The target was an OmpH family outer membrane protein from Bacteroidia, possibly a single domain of it. Its site lay along helices that mix hydrophobic side chains with charged ones.

Target sequence: MKNFALLFAFILLLMSCSQNKTAFIDVGIIMKEYEGLKALDKEIKDEQDKLRKEIESLIEPYQVKVDAYYINIGKMSAANKTATEQALQQEQKAIEAQQEKFIQQFEKLRLDGLEIINKEIAEFVEGYAKSKGLNMVFATAGTETVIYGDDKLDITQEVLTELNRLFEEER

Starting binder, a 68-residue minibinder: MPSVYIRVFQIVMRGLDEPDPEEVVEESAELIAEAAENGEVTPEEIQKILKMIALFLEYIEEMKEREQ

The binder met the target mainly through its first and third helices. All structures and outcomes here were computed predictions, not laboratory measurements. Edited residues always belong to the binder, and the partners they touch belong to the target.

In the first round, M1H+P2L was predicted to make the binder about as good as before at holding the target. At the binder's opening loop, His1 settled against Tyr70, and Leu2 added Ile59 and Tyr62 to proline's contact with Gln63. The extra contact brought no clear benefit, and the start remained the running best.

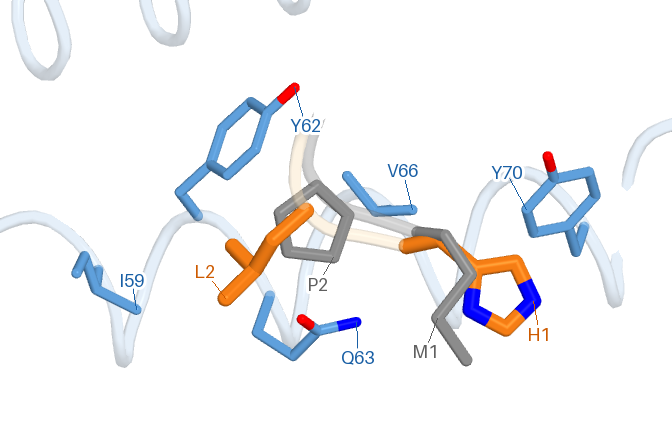
P2L and M1H near target Ile59, Tyr62, Gln63 and Tyr70, with old side chains gray, new ones orange and target residues blue. Only one of the repeated predictions is pictured each time, with dashes for its possible hydrogen bonds; the text goes by what most predictions agree on, which may be fewer bonds.

M1R+K48R+M52L likely disfavored complex formation. Arg1 only grazed the target, Arg48 added Glu96 to lysine's pairing with Glu100, and Leu52 kept Ile103. Elsewhere, binder Glu58 lost its salt bridge to Arg110 and binder Leu55 left Phe106, which may have outweighed the gain.

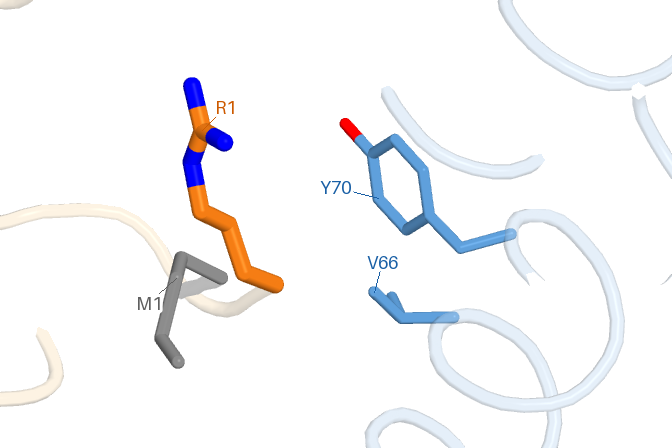
M1R beside target Val66 and Tyr70.

Under P2S+F56L+Q68N, predicted affinity hardly moved. Ser2 had no lasting partner, and Asn68 preserved a backbone hydrogen bond to Lys32. In the third helix, Leu56 kept Ile103 and Phe106 but lost Phe102, suggesting that the ring at 56 was dispensable.

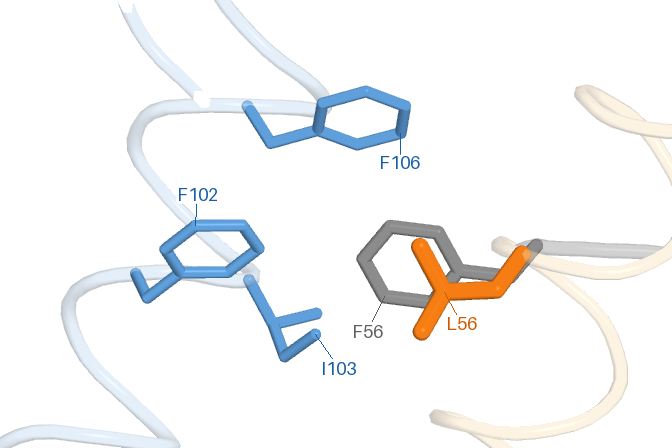
F56L beside target Phe102, Ile103 and Phe106.

F9V+L55K had little effect on modelled binding. In the first helix, the small Val9 gave up Ile55, Phe102 and Ile103, keeping Gln99 and reaching Ile59. Lys55 traded contact with Phe106 for a salt bridge to Glu107. Gains and losses may have cancelled, and neither edit was kept.

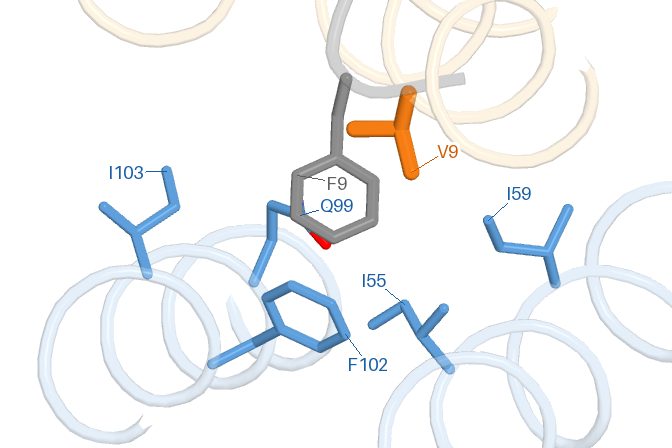
F9V among target Ile55, Ile59, Gln99, Phe102 and Ile103.

With Q10W+M13L+R66I, predicted affinity fell far below the running best, and the binder could not be placed reliably. Met13 had rested against Arg52 and Phe102, while Gln10 had only brushed Ile59. Arg66 had lain along Met31, Lys32 and Leu37 and paired with Asp41, a salt bridge that isoleucine cannot make.

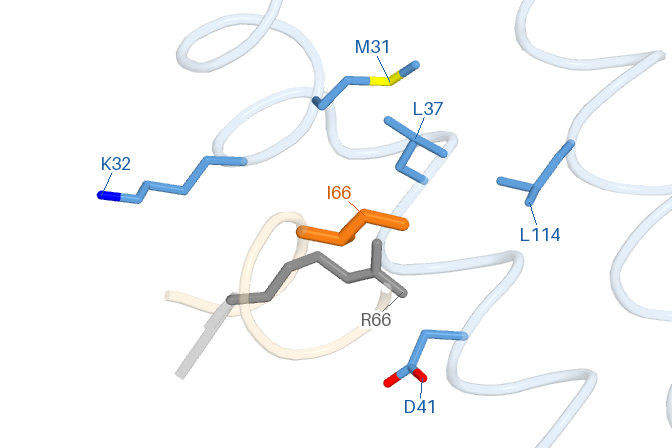
R66I near target Met31, Lys32, Leu37 and Asp41.

According to the prediction, I6M+K48Q made the binder better at holding the target, and it became the running best. The longer, flexible Met6 left Ile59 but reached Tyr62 and Gln92 while keeping Ile95, Glu96 and Gln99. Binder Gln48 gave up lysine's salt bridge to Glu100. Methionine's reach may have helped, but the two edits were not separated.

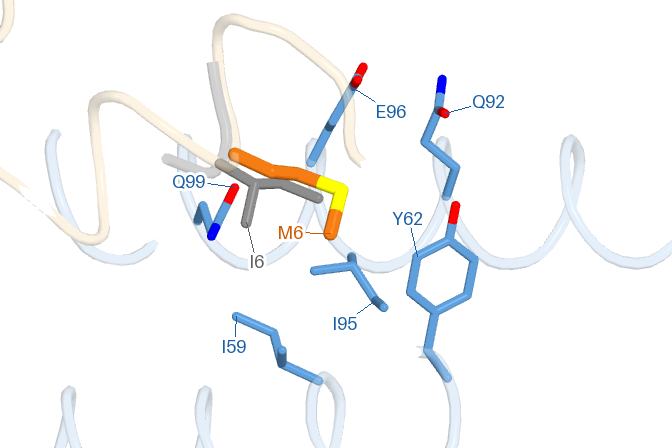
I6M among target Ile59, Tyr62, Gln92, Ile95, Glu96 and Gln99.

P2K+Y5H+M6L likely disfavored complex formation, and strongly. Lys2 found no steady partner, His5 lost tyrosine's contacts with Gln99 and Glu100, and Leu6 lost Gln92 and Gln99. The start of the first helix thus covered less of the target, one possible cause.

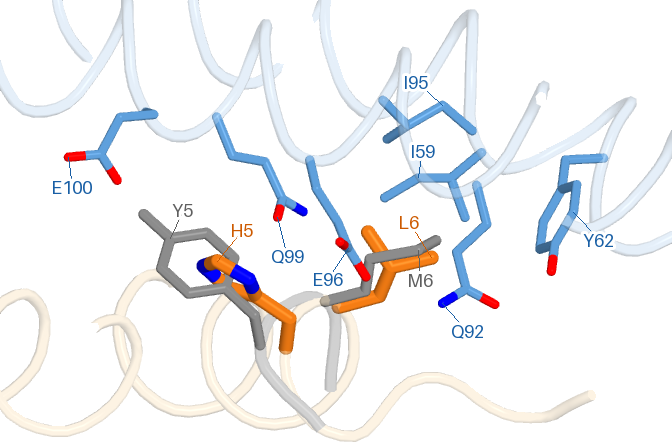
M6L and Y5H near target Tyr62, Gln92, Glu96, Gln99 and Glu100.

Under M1K+M6I+L55I, computed affinity moved downward. Lys1 lost methionine's contact with Tyr70 and its backbone hydrogen bond to Tyr62, and Ile6 withdrew from Tyr62 and Gln92. Ile55 added Phe106, but the combination was not kept.

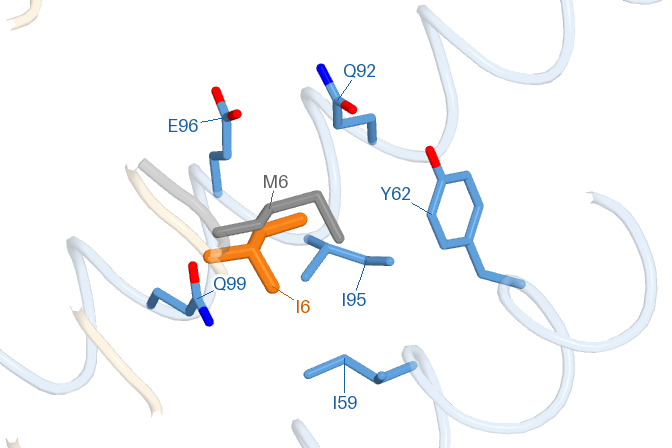
M6I near target Tyr62, Gln92, Ile95, Glu96 and Gln99.

Q10Y+D17E+L55R sharply weakened predicted binding, leaving no dependable model of the complex. Gln10 had touched Ile59, Asp17 had paired with Lys45 and Arg52, and Leu55 had lain against Glu107. Both aromatic replacements of binder Gln10 had now fared badly, hinting at limited room there, though neither came alone.

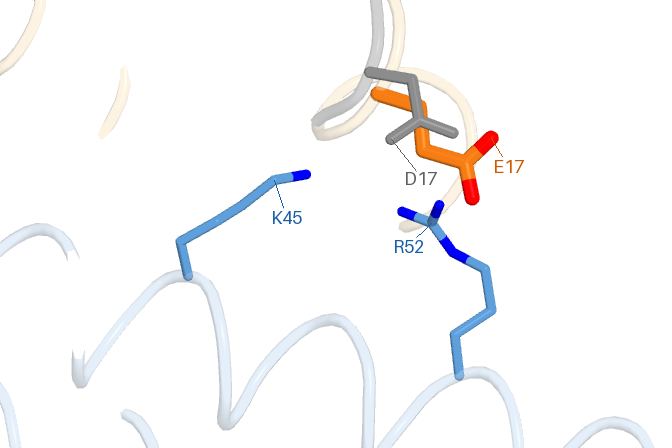
D17E near target Lys45 and Arg52, with the variant laid onto the earlier design's pose.

With M1H+L16M+L55V, predicted affinity rose, and this variant became the running best. Met16 kept leucine's contact with target Gln48 and extended to Phe106. Val55 touched Ile103 and Phe106 as well as Glu107, while His1 made only glancing contacts. Fuller cover of this hydrophobic patch may have helped, although Ile55 had also reached Phe106 in a variant that fared worse.

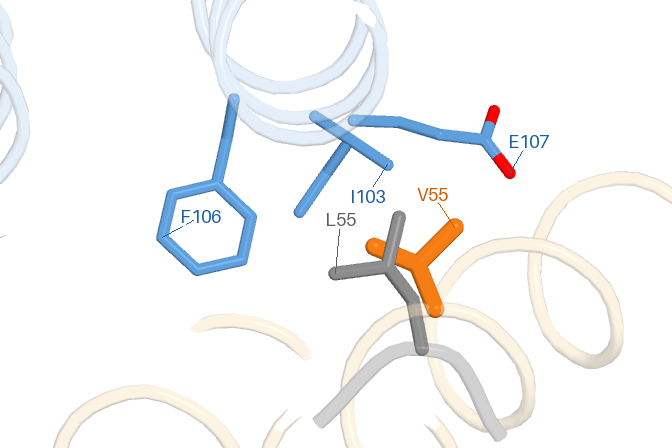
L55V against target Ile103, Phe106 and Glu107.

According to the prediction, S3A+Y5H+M13D+D17Y made the binder much worse at holding the target, and its placement became uncertain. The edits removed Ser3's hydrogen bond to Glu96, Tyr5's broad contact and Asp17's salt bridge to Arg52. They also put a charge where Met13 had met Phe102, which is usually costly beside a hydrophobic surface.

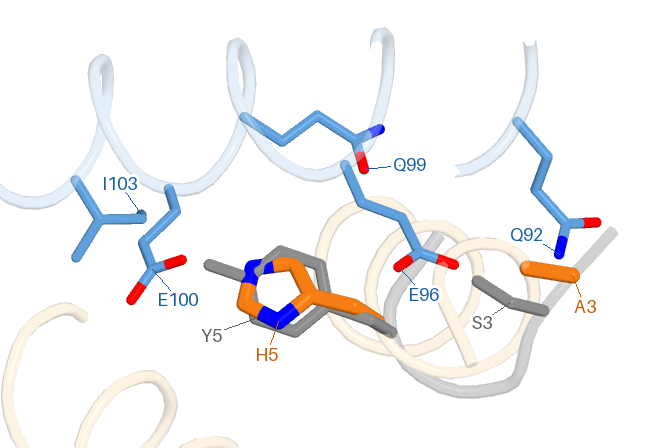
Y5H and S3A near target Gln92, Glu96, Gln99 and Glu100, with the variant laid onto the earlier design's pose.

P2L+Y5V+E45D+F56G likely favored complex formation, and it became the running best. Leu2 lay against Ile59 and Tyr62, where proline had only skimmed Gln92. Asp45, in the third helix, gained a salt bridge to Lys93 despite the like charge of nearby Glu96. Val5 retained only Glu96, and Gly56 replaced a ring that had already lost steady contact. Since P2L had earlier been part of a neutral pair, it could not simply be given the credit.

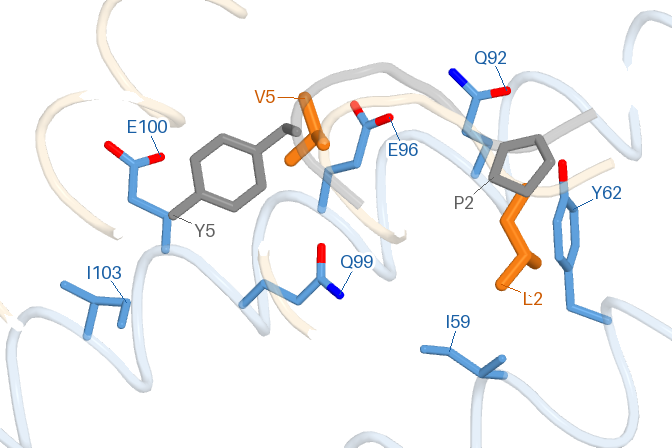
Y5V and P2L near target Ile59, Tyr62, Glu96, Gln99 and Glu100.

Under H1S+M6I, predicted affinity stayed about level, and the running best was unchanged. Ser1, like histidine, scarcely met the target. Ile6 exchanged Tyr62 and Gln92 for Ile59, keeping Ile95, Glu96 and Gln99. Methionine therefore seemed optional in this background, perhaps because binder Leu2 now also reached Tyr62.

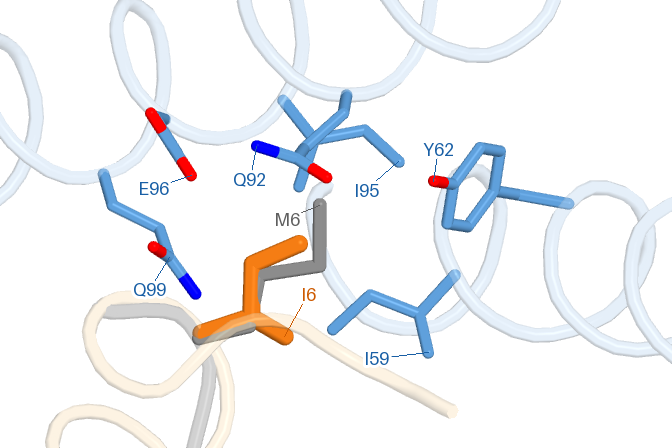
M6I among target Ile59, Tyr62, Gln92, Ile95, Glu96 and Gln99.

F9M+M16V greatly weakened modelled binding, and no trustworthy arrangement emerged. Phe9 had spanned Ile55, Gln99, Phe102 and Ile103, while Met16 had reached target Gln48 and Phe106. Shrinking both may have undermined the first helix's grip, though valine at 9 had been tolerated alongside L55K.

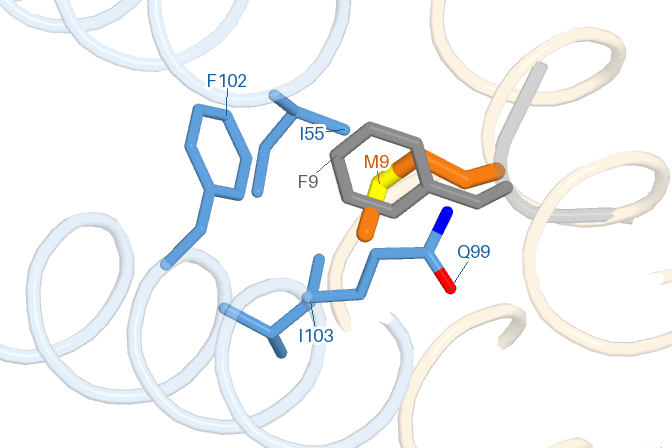
F9M near target Ile55, Gln99, Phe102 and Ile103, with the variant laid onto the earlier design's pose.

With V5H+M6S+M13Y+E62W, predicted affinity dropped far below the running best, without a reliable docking position. Val5 had touched Glu96. Small, polar serine replaced the Met6 that had covered Tyr62 and Ile95, a bulky ring replaced Met13 beside Phe102, and tryptophan removed Glu62's charge pairing with Arg110. Any of these could have contributed.

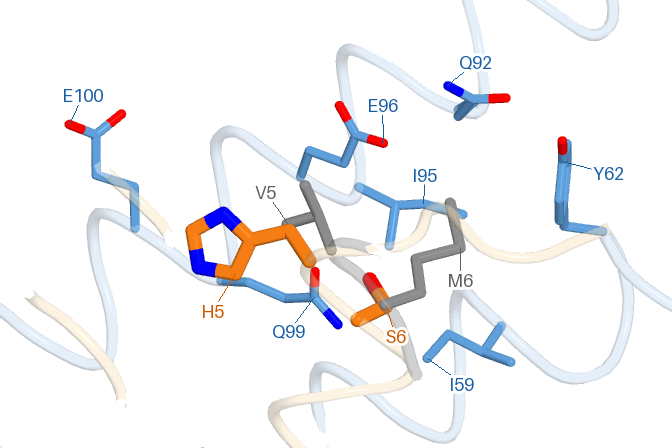
M6S and V5H near target Tyr62, Gln92, Ile95 and Glu96, with the variant laid onto the earlier design's pose.

According to the prediction, M6Y+F9D+M13V left the binder far less able to hold the target, again with no credible placement. All three positions lined the first helix's hydrophobic face. Asp9 would bring a charge toward Ile55, Phe102 and Ile103, a plausible penalty, while Tyr6 added bulk and Val13 shortened the reach toward Phe102.

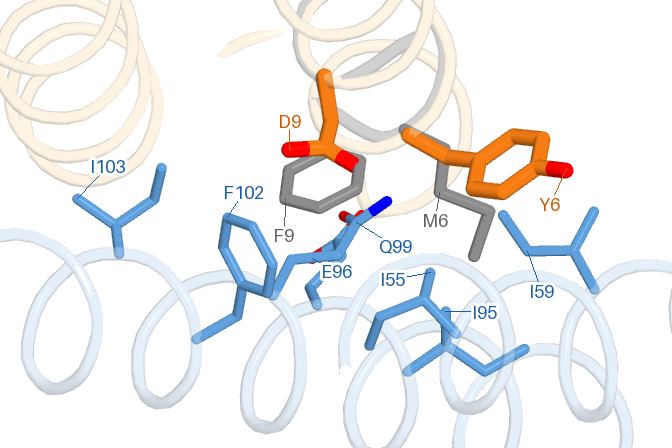
M6Y and F9D near target Ile55, Ile95, Phe102 and Ile103, with the variant laid onto the earlier design's pose.

V55N+E62D likely disfavored complex formation. Polar Asn55 kept Ile103 but lost Phe106 and Glu107. The shorter Asp62 still paired with Arg110 but no longer lay against it, and binder Lys51 lost its salt bridge to Glu107. Keeping the charge at 62 was apparently not enough when the surrounding contact thinned.

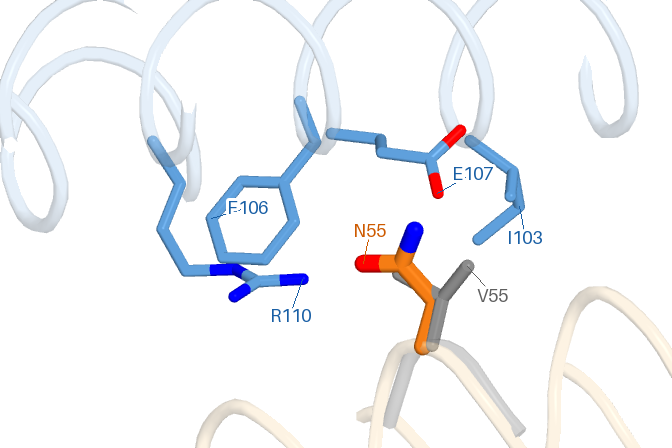
V55N near target Ile103, Phe106, Glu107 and Arg110.

Under E58A+R66W, predicted affinity moved steeply downward, and the binder adopted a different pose. Ala58 lost the salt bridge to Arg110 and merely brushed Ile103. Trp66 sat against Lys45, abandoning arginine's contacts with Met31, Leu37 and Asp41. These charge pairs may have helped keep the third helix in register.

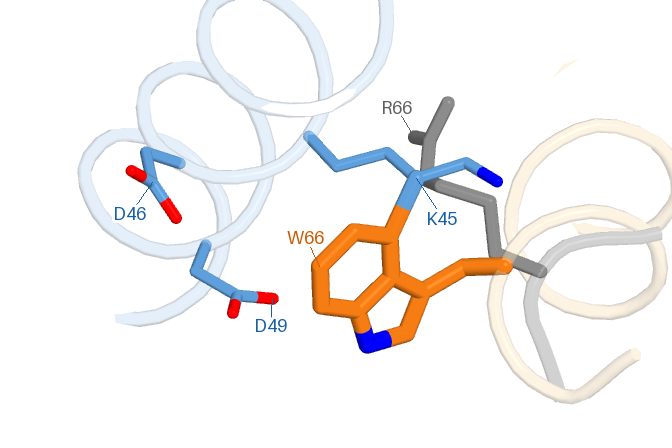
R66W near target Lys45, Asp46 and Asp49, with the old binder laid onto the new pose.

The overall best design came from the twelfth round and combined M1H+P2L+Y5V+I6M+L16M+E45D+K48Q+L55V+F56G. It was predicted to bind far better than the start, with a confidently modelled interface.

Final sequence: HLSVVMRVFQIVMRGMDEPDPEEVVEESAELIAEAAENGEVTPEDIQQILKMIAVGLEYIEEMKEREQ

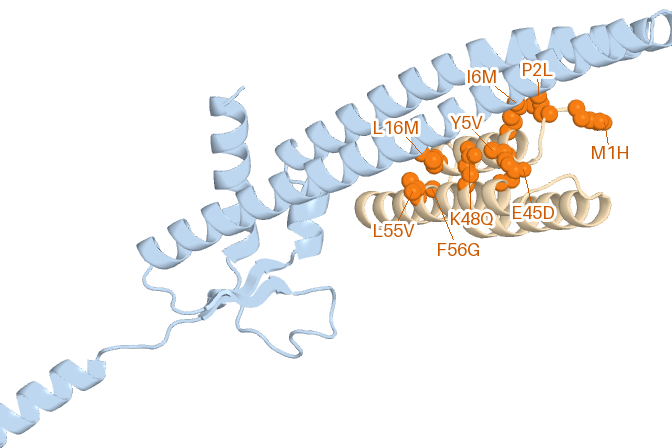
The whole final complex, with the target pale blue, the binder pale orange and side chains that differ from the start as orange spheres.

For this target, the predictions favored a hydrophobic face on the binder's first helix: methionine or isoleucine at 6 against Ile95, phenylalanine at 9 and methionine at 13 against Phe102, and methionine at 16 reaching Phe106. Leucine at 2 extended that face toward target Ile59 and Tyr62, while Met52, Val55 and Tyr59 on the binder's third helix covered target Ile103 and Phe106.

Around this core, the predictions favored complementary charges: binder Asp17 near target Lys45 and Arg52, Asp45 with target Lys93, Lys51 with target Glu107, Glu58 and Glu62 with target Arg110, and Arg66 with target Asp41. Large rings at binder positions 5 and 56 were unnecessary. The predictions argued against aromatics at 10, acidic residues at 9 or 13, and replacing Met13 or Arg66, though each warning came from edits made in combination.